A leucine on a β-strand of the ATP synthase epsilon chain sits at the heart of this binding site, where all three heavy-chain CDR loops of an antibody Fv meet it. Every structure and binding effect described here is a computational prediction, not a measurement.

Target sequence: MSLTLRVLAPDKSVFDDTVEEVILPSTTGLLGILPGHISMVTAIDIGVLKLRSSNGNWDSIALMGGFAEVESDDVTVLVNAAELGKSIDKATAEKEFEQAKAALNKLEDQAGNSADKLKAKESLNKARARSQAVGE

Starting Fv: VH: EVQLVQSGAEVKKPGESLKISCKGSGYAFELSFIAWVRQMPGKGLEWMGMILVFLDAQRYSPSFQGQVTISADKSITTAYLQWSSLKASDTAMYYCARFIGIHLTRLAYWGQGTLVTVSS VL: DIVMTQTPLSSPVTLGQPASISCRSSQSFRTSNGNTSISWLQQRPGQPPRLLIYKASNRASGVPDRFSGSGAGTDFTLKISRVEAEDVGVYYCMQVEDFILTFGGGTKVEIK

Structure prediction before any mutation:
């Protein structure tokens, strides 16, 4: 038994193939999807989607938030942006993650605008997701 | 109940602008893929483009890129198709349609159509 | 660009007899395990299109079981096992790939 997984960003299809398992970074926690899963719609957090292909290997996709729908063994993930972990340069992702950490730390050390802190936290979460997707 | 209600028929002259509407009800508008489809008199269906309201993202058929604008207003659950300068060849029936869910497999909800006539 | 080619262009049929409509895609569905985006629409005279079949073979809600879809790869078929007067109209195949919709040219079914 298998699932069809499609990961779509506004400008392209990032992934479109059959898989055996998907783990979604839902806003309510990690969701494991196997064939026969009940129909549902969920919001998708900034995080890492994991998928297991027919050869048993796991791959990762960095997701920048959006929605997913599961129905009749179809999993469609519609997100603001997505990157295959294999396509991300590890050194760049690690550097960007450290830079985002440093940027947030500077704002937490200053009396400042809470909106700027929220944006810095979001940037850190995005950089973390990219770094995590590479390490898989 | 899901309904798509389109604005009424239009009679226009070449060079005039036009904006037609497609009002949805009975569903979560922001998760909608709304497509626009042209049917010239006696001809088949042509996809013009669609909008995903959540991402404010449009995709246009290459045949219609730059010729029309697709937009939406979430506050009144309405999608729009707009011309800045109509041509006689724009005479056609125009449909809006919505997919069930986000899988892009079931284009099940169709508006009643808006007839646009462009003549000198 | 994907092209969807339908045959025949016109299918005059005697009431109660079967009809068969073909749709050929210029590209095959590369990730298909039977979950293709191929759909069939019916447009009765003077009416908007109506969804009949989705994912090649699934009947939409309210569609009689005399309608069936089949096919894979590049070749798909809509069959009407026993044509009734209400089945008069134009039938379109369609598919969606990367947010791009493509319609076939249409097949007119009429009673002779």
């Amino acid at each position: 038994m298998s699932l069809t997984l499609r990961v779509l960003a506004p400008d392209k299809s990032v992934f479109d193939d059959t898989v055996e398992e998907v783990i979604l970074p839902s806003t309510t926690g990690l969701l494991g999807i196997l064939p026969g899963h009940i129909s549902m719609v969920t919001a998708i957090d900034i995080g890492v989607l994991k998928l297991r292909s027919s050869n048993g290997n796991w791959d990762s996709i960095a997701l920048m938030g959006g929605f997913a729908e599961v129905e009749s063994d179809d999993v469609t993930v519609l997100v603001n942006a997505a990157e295959l972990g294999k396509s991300i340069d590890k050194a760049t992702a690690e550097k960007e993650f450290e830079q985002a950490k440093a940027a947030l730390n500077k704002l937490e050390d200053q009396a400042g605008n809470s909106a700027d802190k929220l944006k810095a936290k979001e940037s850190l979460n995005k950089a973390r997701a990219r770094s995590q997707a590479v390490g898989e | 109940e899901v309904q798509l209600v389109q604005s009424g028929a239009e009679v226009k002259k070449p060079g005039e602008s036009l904006k037609i509407s497609c009002k949805g009800s009975g569903y979560a508008f922001e998760l909608s893929f709304i497509a626009w489809v042209r049917q010239m008199p006696g001809k088949g269906l042509e996809w013009m483009g669609m909008i995903l309201v959540f991402l404010d993202a449009q995709r246009y058929s290459p045949s219609f890129q730059g010729q029309v604008t697709i937009s939406a207003d979430k506050s009144i659950t309405t999608a729009y198709l707009q011309w800045s300068s109509l041509k006689a060849s724009d005479t056609a029936m125009y449909y809006c349609a919505r997919f069930i869910g986000i899988h892009l497999t079931r284009l099940a909800y169709w508006g009643q159509g808006t007839l646009v006539t462009v003549s000198s | 660009d994907i092209v969807m080619t339908q045959t025949p262009l016109s299918s005059p049929v005697t009431l109660g007899q079967p009809a068969s409509i073909s749709c050929r895609s210029s590209q095959s569905f590369r990730t298909s395990n039977g979950n293709t985006s191929i759909s069939w629409l019916q447009q009765r005279p003077g009416q908007p299109p109506r969804l009949l079949i989705y994912k090649a073979s699934n009947r939409a809600s309210g569609v009689p079981d005399r309608f069936s879809g089949s096919g894979a790869g590049t070749d798909f078929t809509l069959k009407i096992s026993r044509v009734e007067a209400e089945d008069v109209g134009v039938y379109y195949c369609m598919q969606v790939e990367d947010f791009i919709l493509t319609f076939g040219g249409g097949t007119k079914v009429e009673i002779k």

Numbering is sequential along each chain, making that leucine target L78. Each round mutates the parent, the best design so far.

## Round 1

Light-chain N33S shortens a CDR-L1 residue that grazes target S2 and T4. In this binder, the mutation is predicted to boost binding, and it is kept. The serine hydrogen-bonds to target D16, and light-chain E97 no longer lies near that like charge. Either change could explain the gain.

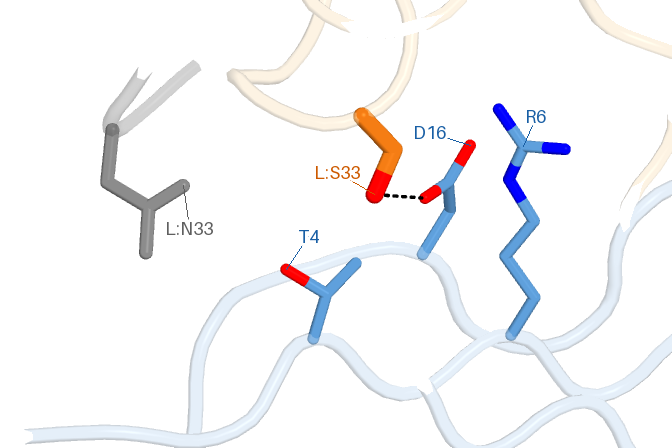
Light-chain N33S near target T4, R6 and D16 (blue), with the old side chain (gray) overlaid on the pose of the new (orange). The close-ups each come from a single predicted structure, whose polar contacts are dashed; the discussion ignores those that don't recur across predictions.

## Round 2

Heavy-chain I102L alters a CDR-H3 residue resting against target E69, T76 and L78, with a backbone hydrogen bond to E69. It appears detrimental to predicted binding and is dropped. Leucine loses T76, and light-chain T31 and S33 lose target D16, suggesting that the different branching shifts this parent's fit.

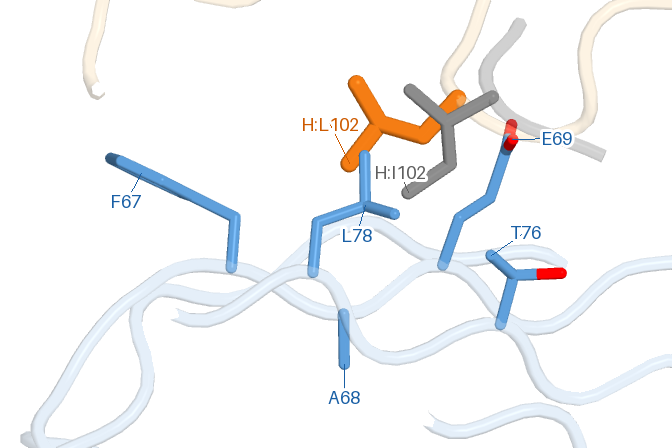
Heavy-chain I102L with target E69, T76 and L78.

## Round 3

Heavy-chain L55Y enlarges a CDR-H2 residue touching target P10, V79 and N80. Predicted binding holds steady, and the parent stays. Tyrosine hydrogen-bonds to the backbone of target L8 and V79, but heavy-chain L52 and A57 lose their packing, perhaps cancelling the benefit.

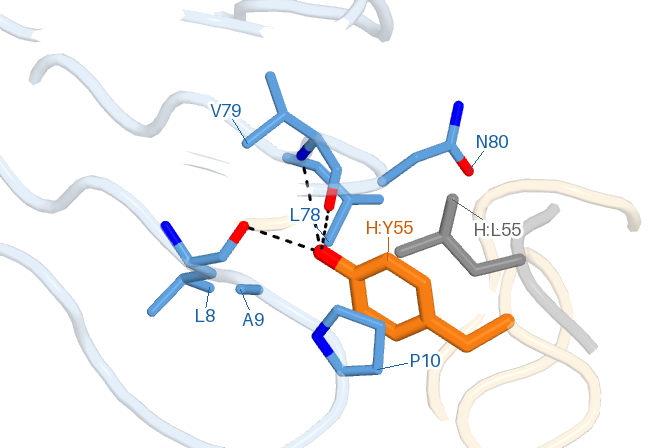
Heavy-chain L55Y with target L8, P10 and V79.

## Round 4

Heavy-chain R59K changes a CDR-H2 residue grazing target D11, and light-chain G34D replaces a CDR-L1 glycine with no stable contact. In this binder, the pair reduces predicted binding and is discarded. Lysine still grazes D11, and aspartate stays unengaged. Packing elsewhere mostly increases, so the contacts do not explain the loss.

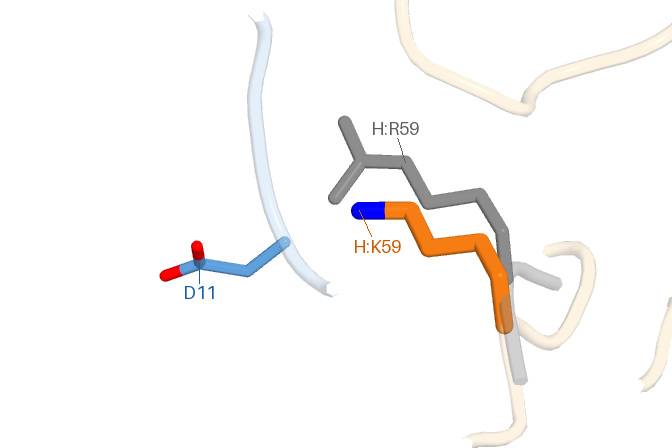
Heavy-chain R59K with target D11.

## Round 5

Heavy-chain G101Q replaces a CDR-H3 glycine brushing target E69, while light-chain T31R replaces a CDR-L1 threonine lying against target D16. The pair appears severely detrimental to predicted binding and is rejected. The complex cannot be modelled reliably, so crowding by either larger side chain is only a conjecture.

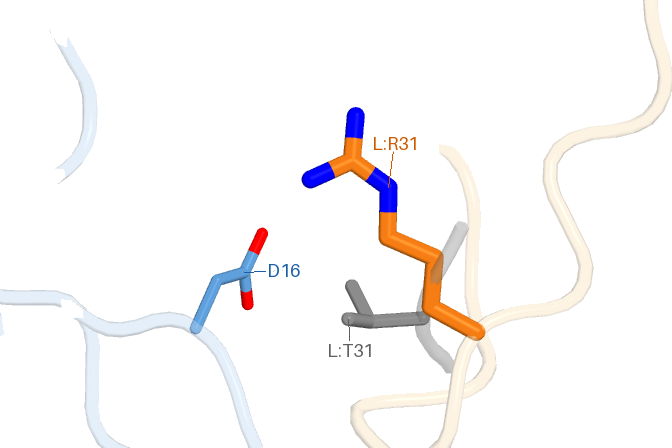
Light-chain T31R with target D16.

## Round 6

Light-chain F99L trims a CDR-L3 residue contacting target L8. Predicted binding improves over the parent, and the mutation carries forward. Leucine retains L8, while heavy-chain L55 takes over from heavy-chain L52 against target L78. The smaller nonpolar side chain may let the loops settle more comfortably.

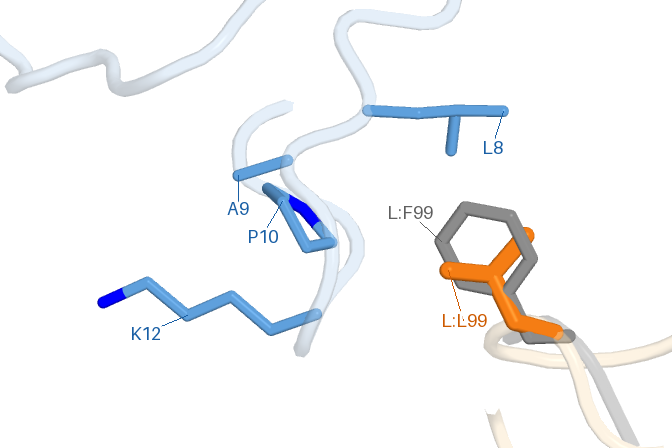
Light-chain F99L with target L8, A9 and P10.

## Round 7

Light-chain T31S and S32K alter CDR-L1 residues that lightly touch target D16 and T4, respectively. In this binder, they leave predicted binding essentially unaltered and are not kept. Serine hydrogen-bonds to target D16 and lysine reaches target D17, but such polar contacts may only replace interactions with water.

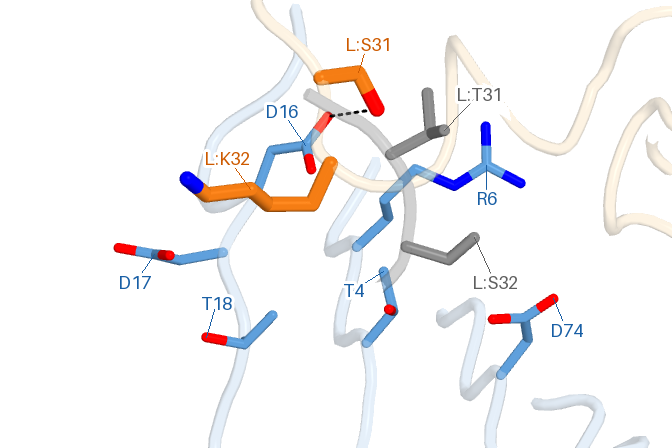
Light-chain T31S and S32K with target T4, D16 and D17.

## Round 8

Light-chain S37Y enlarges a CDR-L1 residue lacking a persistent target contact. It appears inconsequential for predicted binding, so the parent stands. Tyrosine lies against target R6 and hydrogen-bonds to it, and light-chain S32 bonds to target T18. These additions apparently bring little net benefit.

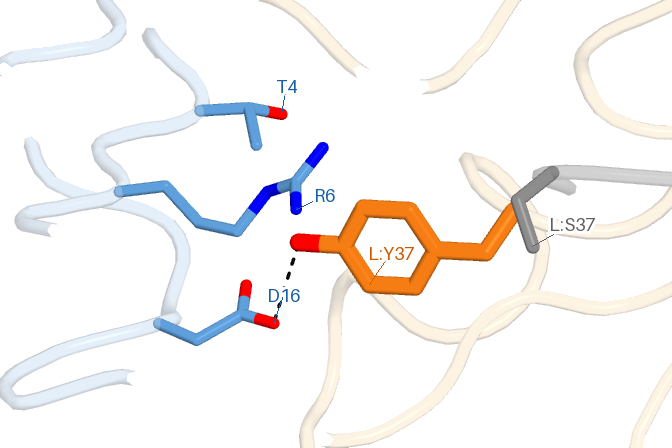
Light-chain S37Y with target T4, R6 and D16.

## Round 9

Heavy-chain F33I removes a CDR-H1 ring resting on target L78, and light-chain R30H changes an unengaged CDR-L1 residue. Predicted binding improves over the parent, and both are adopted. Histidine packs against and hydrogen-bonds to target D16. Isoleucine only skims L78, but heavy-chain L52 regains it and heavy-chain I102 reaches target F67. The repacking, the polar contact or both may be responsible.

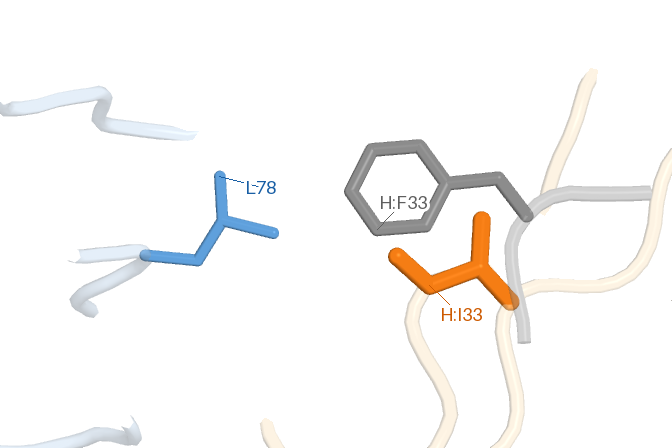
Heavy-chain F33I with target L78.

## Round 10

Heavy-chain F54I and H103Y come together. The CDR-H2 phenylalanine covers target F67 and L78. The CDR-H3 histidine nestles among target E69, E71 and D74–T76, hydrogen-bonding to T76 and, through its backbone, to target R6 and E69.

In this binder, the pair sharply reduces predicted binding and is discarded. Isoleucine keeps only F67, while tyrosine touches D74 and T76 without any of those hydrogen bonds. The larger ring may dislodge the CDR-H3 backbone, although lost CDR-H2 packing could also contribute.

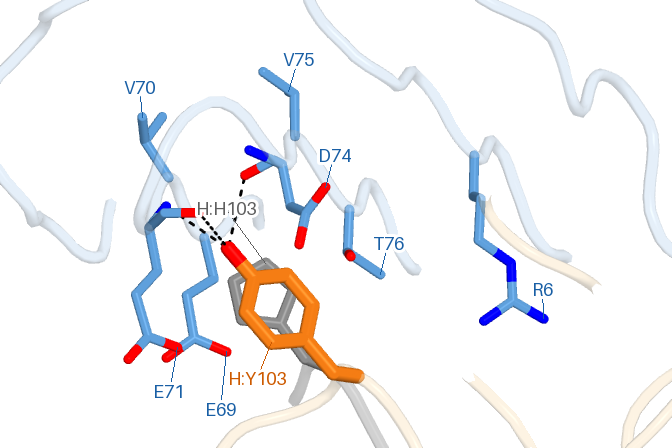
Heavy-chain H103Y with target R6, E69, D74 and T76.

## Round 11

Heavy-chain I102W enlarges the residue over target F67–E69 and L78, and light-chain E97H removes a CDR-L3 negative charge near target D16. The pair appears detrimental to predicted binding and is dropped. Tryptophan additionally reaches target V41 and histidine finds no lasting partner. The salt bridge from heavy-chain R106 to target E71 disappears, possibly outweighing the extra packing and relieved repulsion.

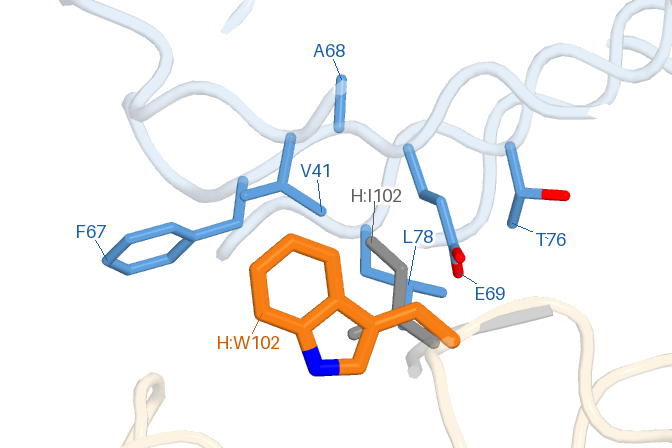
Heavy-chain I102W with target V41, F67, E69 and L78.

## Round 12

Heavy-chain L55Y, at the contact with target P10, V79 and N80, returns alongside light-chain H30Y, which replaces the histidine bonded to target D16. Predicted binding deteriorates greatly, and the parent is retained.

Heavy-chain Y55 again bonds to the target backbone, but light-chain Y30 disengages and heavy-chain H103 loses its backbone bond to target R6. The neutral result in round 3 casts suspicion on H30Y or the combination, though the parent has since changed.

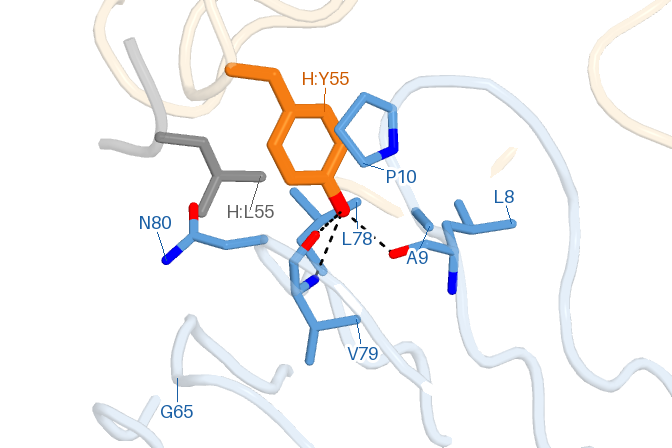
Heavy-chain L55Y with target L8, P10, V79 and N80.

## Round 13

Heavy-chain H103S removes the ring lodged among target E69, E71 and D74–T76. Light-chain S32K replaces a serine now touching target T4 and bonded to D16. In this binder, the pair does not appreciably alter predicted binding and is set aside.

The new serine loses the ring's packing but keeps the backbone bonds to target R6 and E69 and adds a side-chain bond to E69. Lysine meets target T18. Taken with round 10, this suggests that backbone anchoring matters more than the ring.

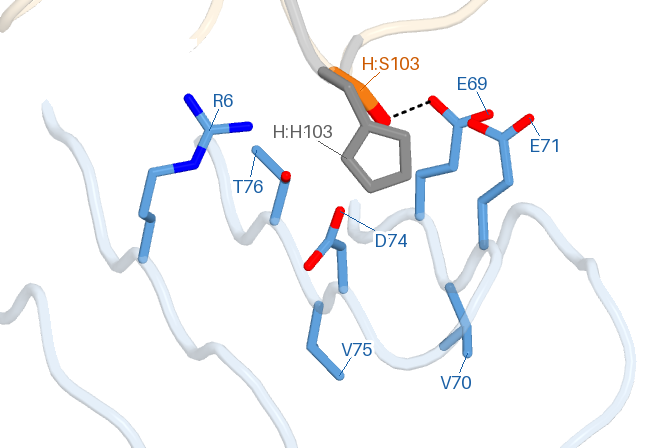
Heavy-chain H103S with target R6, E69 and T76.

## Round 14

Heavy-chain I102L, at the contact with target F67–E69 and L78, joins light-chain S32K, at the contact with target T4 and D16. The pair appears beneficial to predicted binding and is kept. Leucine reproduces the isoleucine's contacts and lysine makes no stable ones, leaving the gain unexplained. Since I102L alone is unfavorable in round 2, its effect probably depends on the surrounding sequence.

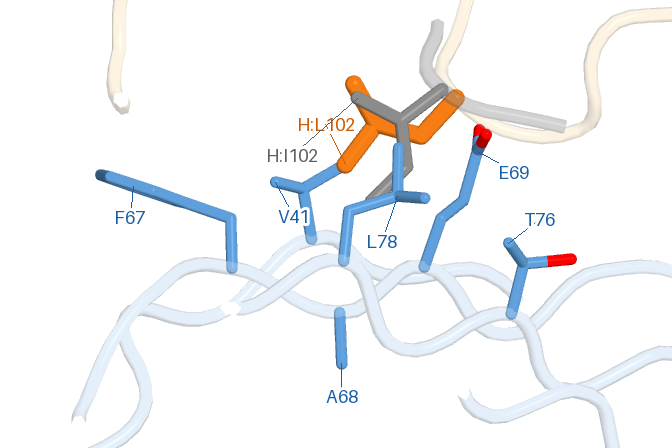
Heavy-chain I102L with target F67, A68, E69 and L78.

## Round 15

Light-chain S37Y and E97F replace an unengaged serine and the glutamate near target D16. Predicted binding holds steady versus the parent, and neither is adopted. Tyrosine leans on target R6, phenylalanine brushes D16, and light-chain S33 hydrogen-bonds to D16. The repulsion removed here may be a minor cost.

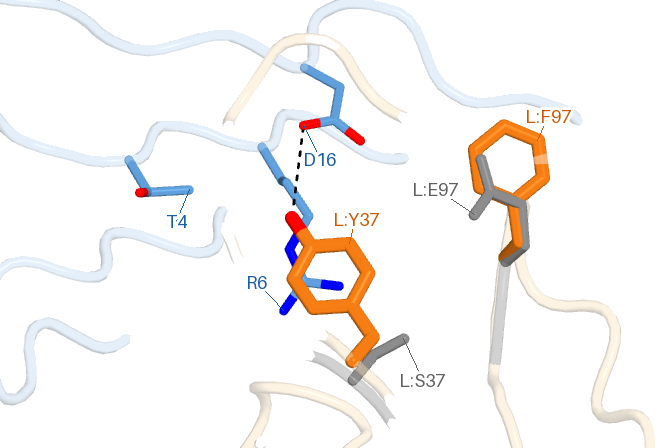
Light-chain S37Y and E97F with target T4, R6 and D16.

## Round 16

Light-chain S37Y alone replaces the same unengaged serine. In this binder, it makes little difference to predicted binding and is not kept. Tyrosine again meets target R6, light-chain S33 and N35 reach target D17 and T4, respectively, and light-chain E97 leaves target D16. Extra contacts along this polar patch again seem to add little.

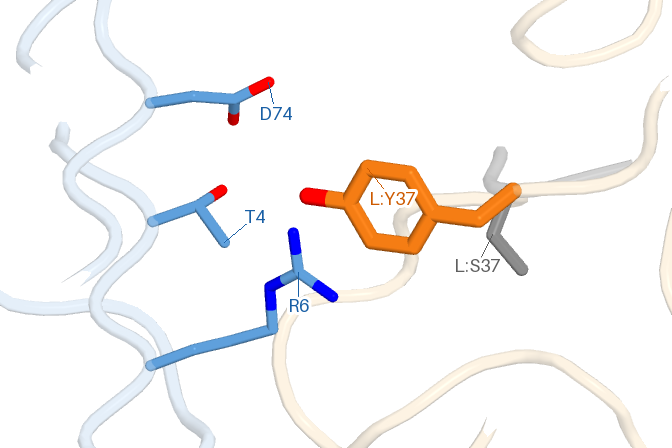
Light-chain S37Y with target T4, R6 and D74.

## Final design and target preferences

The best design comes from round 14 and carries heavy-chain F33I and I102L with light-chain R30H, S32K, N33S and F99L. It is predicted to bind far better than the starting Fv, with a confidently modelled interface.

Final Fv: VH: EVQLVQSGAEVKKPGESLKISCKGSGYAFELSIIAWVRQMPGKGLEWMGMILVFLDAQRYSPSFQGQVTISADKSITTAYLQWSSLKASDTAMYYCARFIGLHLTRLAYWGQGTLVTVSS VL: DIVMTQTPLSSPVTLGQPASISCRSSQSFHTKSGNTSISWLQQRPGQPPRLLIYKASNRASGVPDRFSGSGAGTDFTLKISRVEAEDVGVYYCMQVEDLILTFGGGTKVEIK

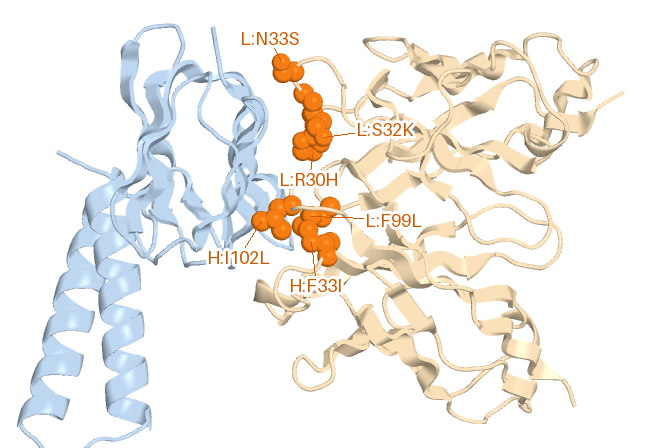
The final complex, with the target pale blue, the binder pale orange and side chains that differ from the start as orange spheres.

The predictions favor nonpolar coverage of target F67 and L78 by heavy-chain L31, L52, F54 and L102, and of target P10 by heavy-chain L55 and A57 and light-chain L99. Medium aliphatic side chains suit light-chain 99 and heavy-chain 102, where the choice between leucine and isoleucine depends on context.

They also favor a CDR-H3 backbone hydrogen-bonded to target R6 and E69, which histidine or serine at heavy-chain 103 preserves. Positive charges at heavy-chain 106 and light-chain 55 pair with target E71 and D74, respectively. CDR-L1 hydrogen bonds to target D16 accompany some gains but do not persist in the final model.

Added bulk is the main thing the predictions discourage. Variants with tryptophan at heavy-chain 102, tyrosine at heavy-chain 103 or light-chain 30, or replacements for heavy-chain G101 or light-chain G34 all fare worse, although each carries a second mutation. Tyrosine alone at heavy-chain 55 or light-chain 37 makes new contacts without improving predicted binding.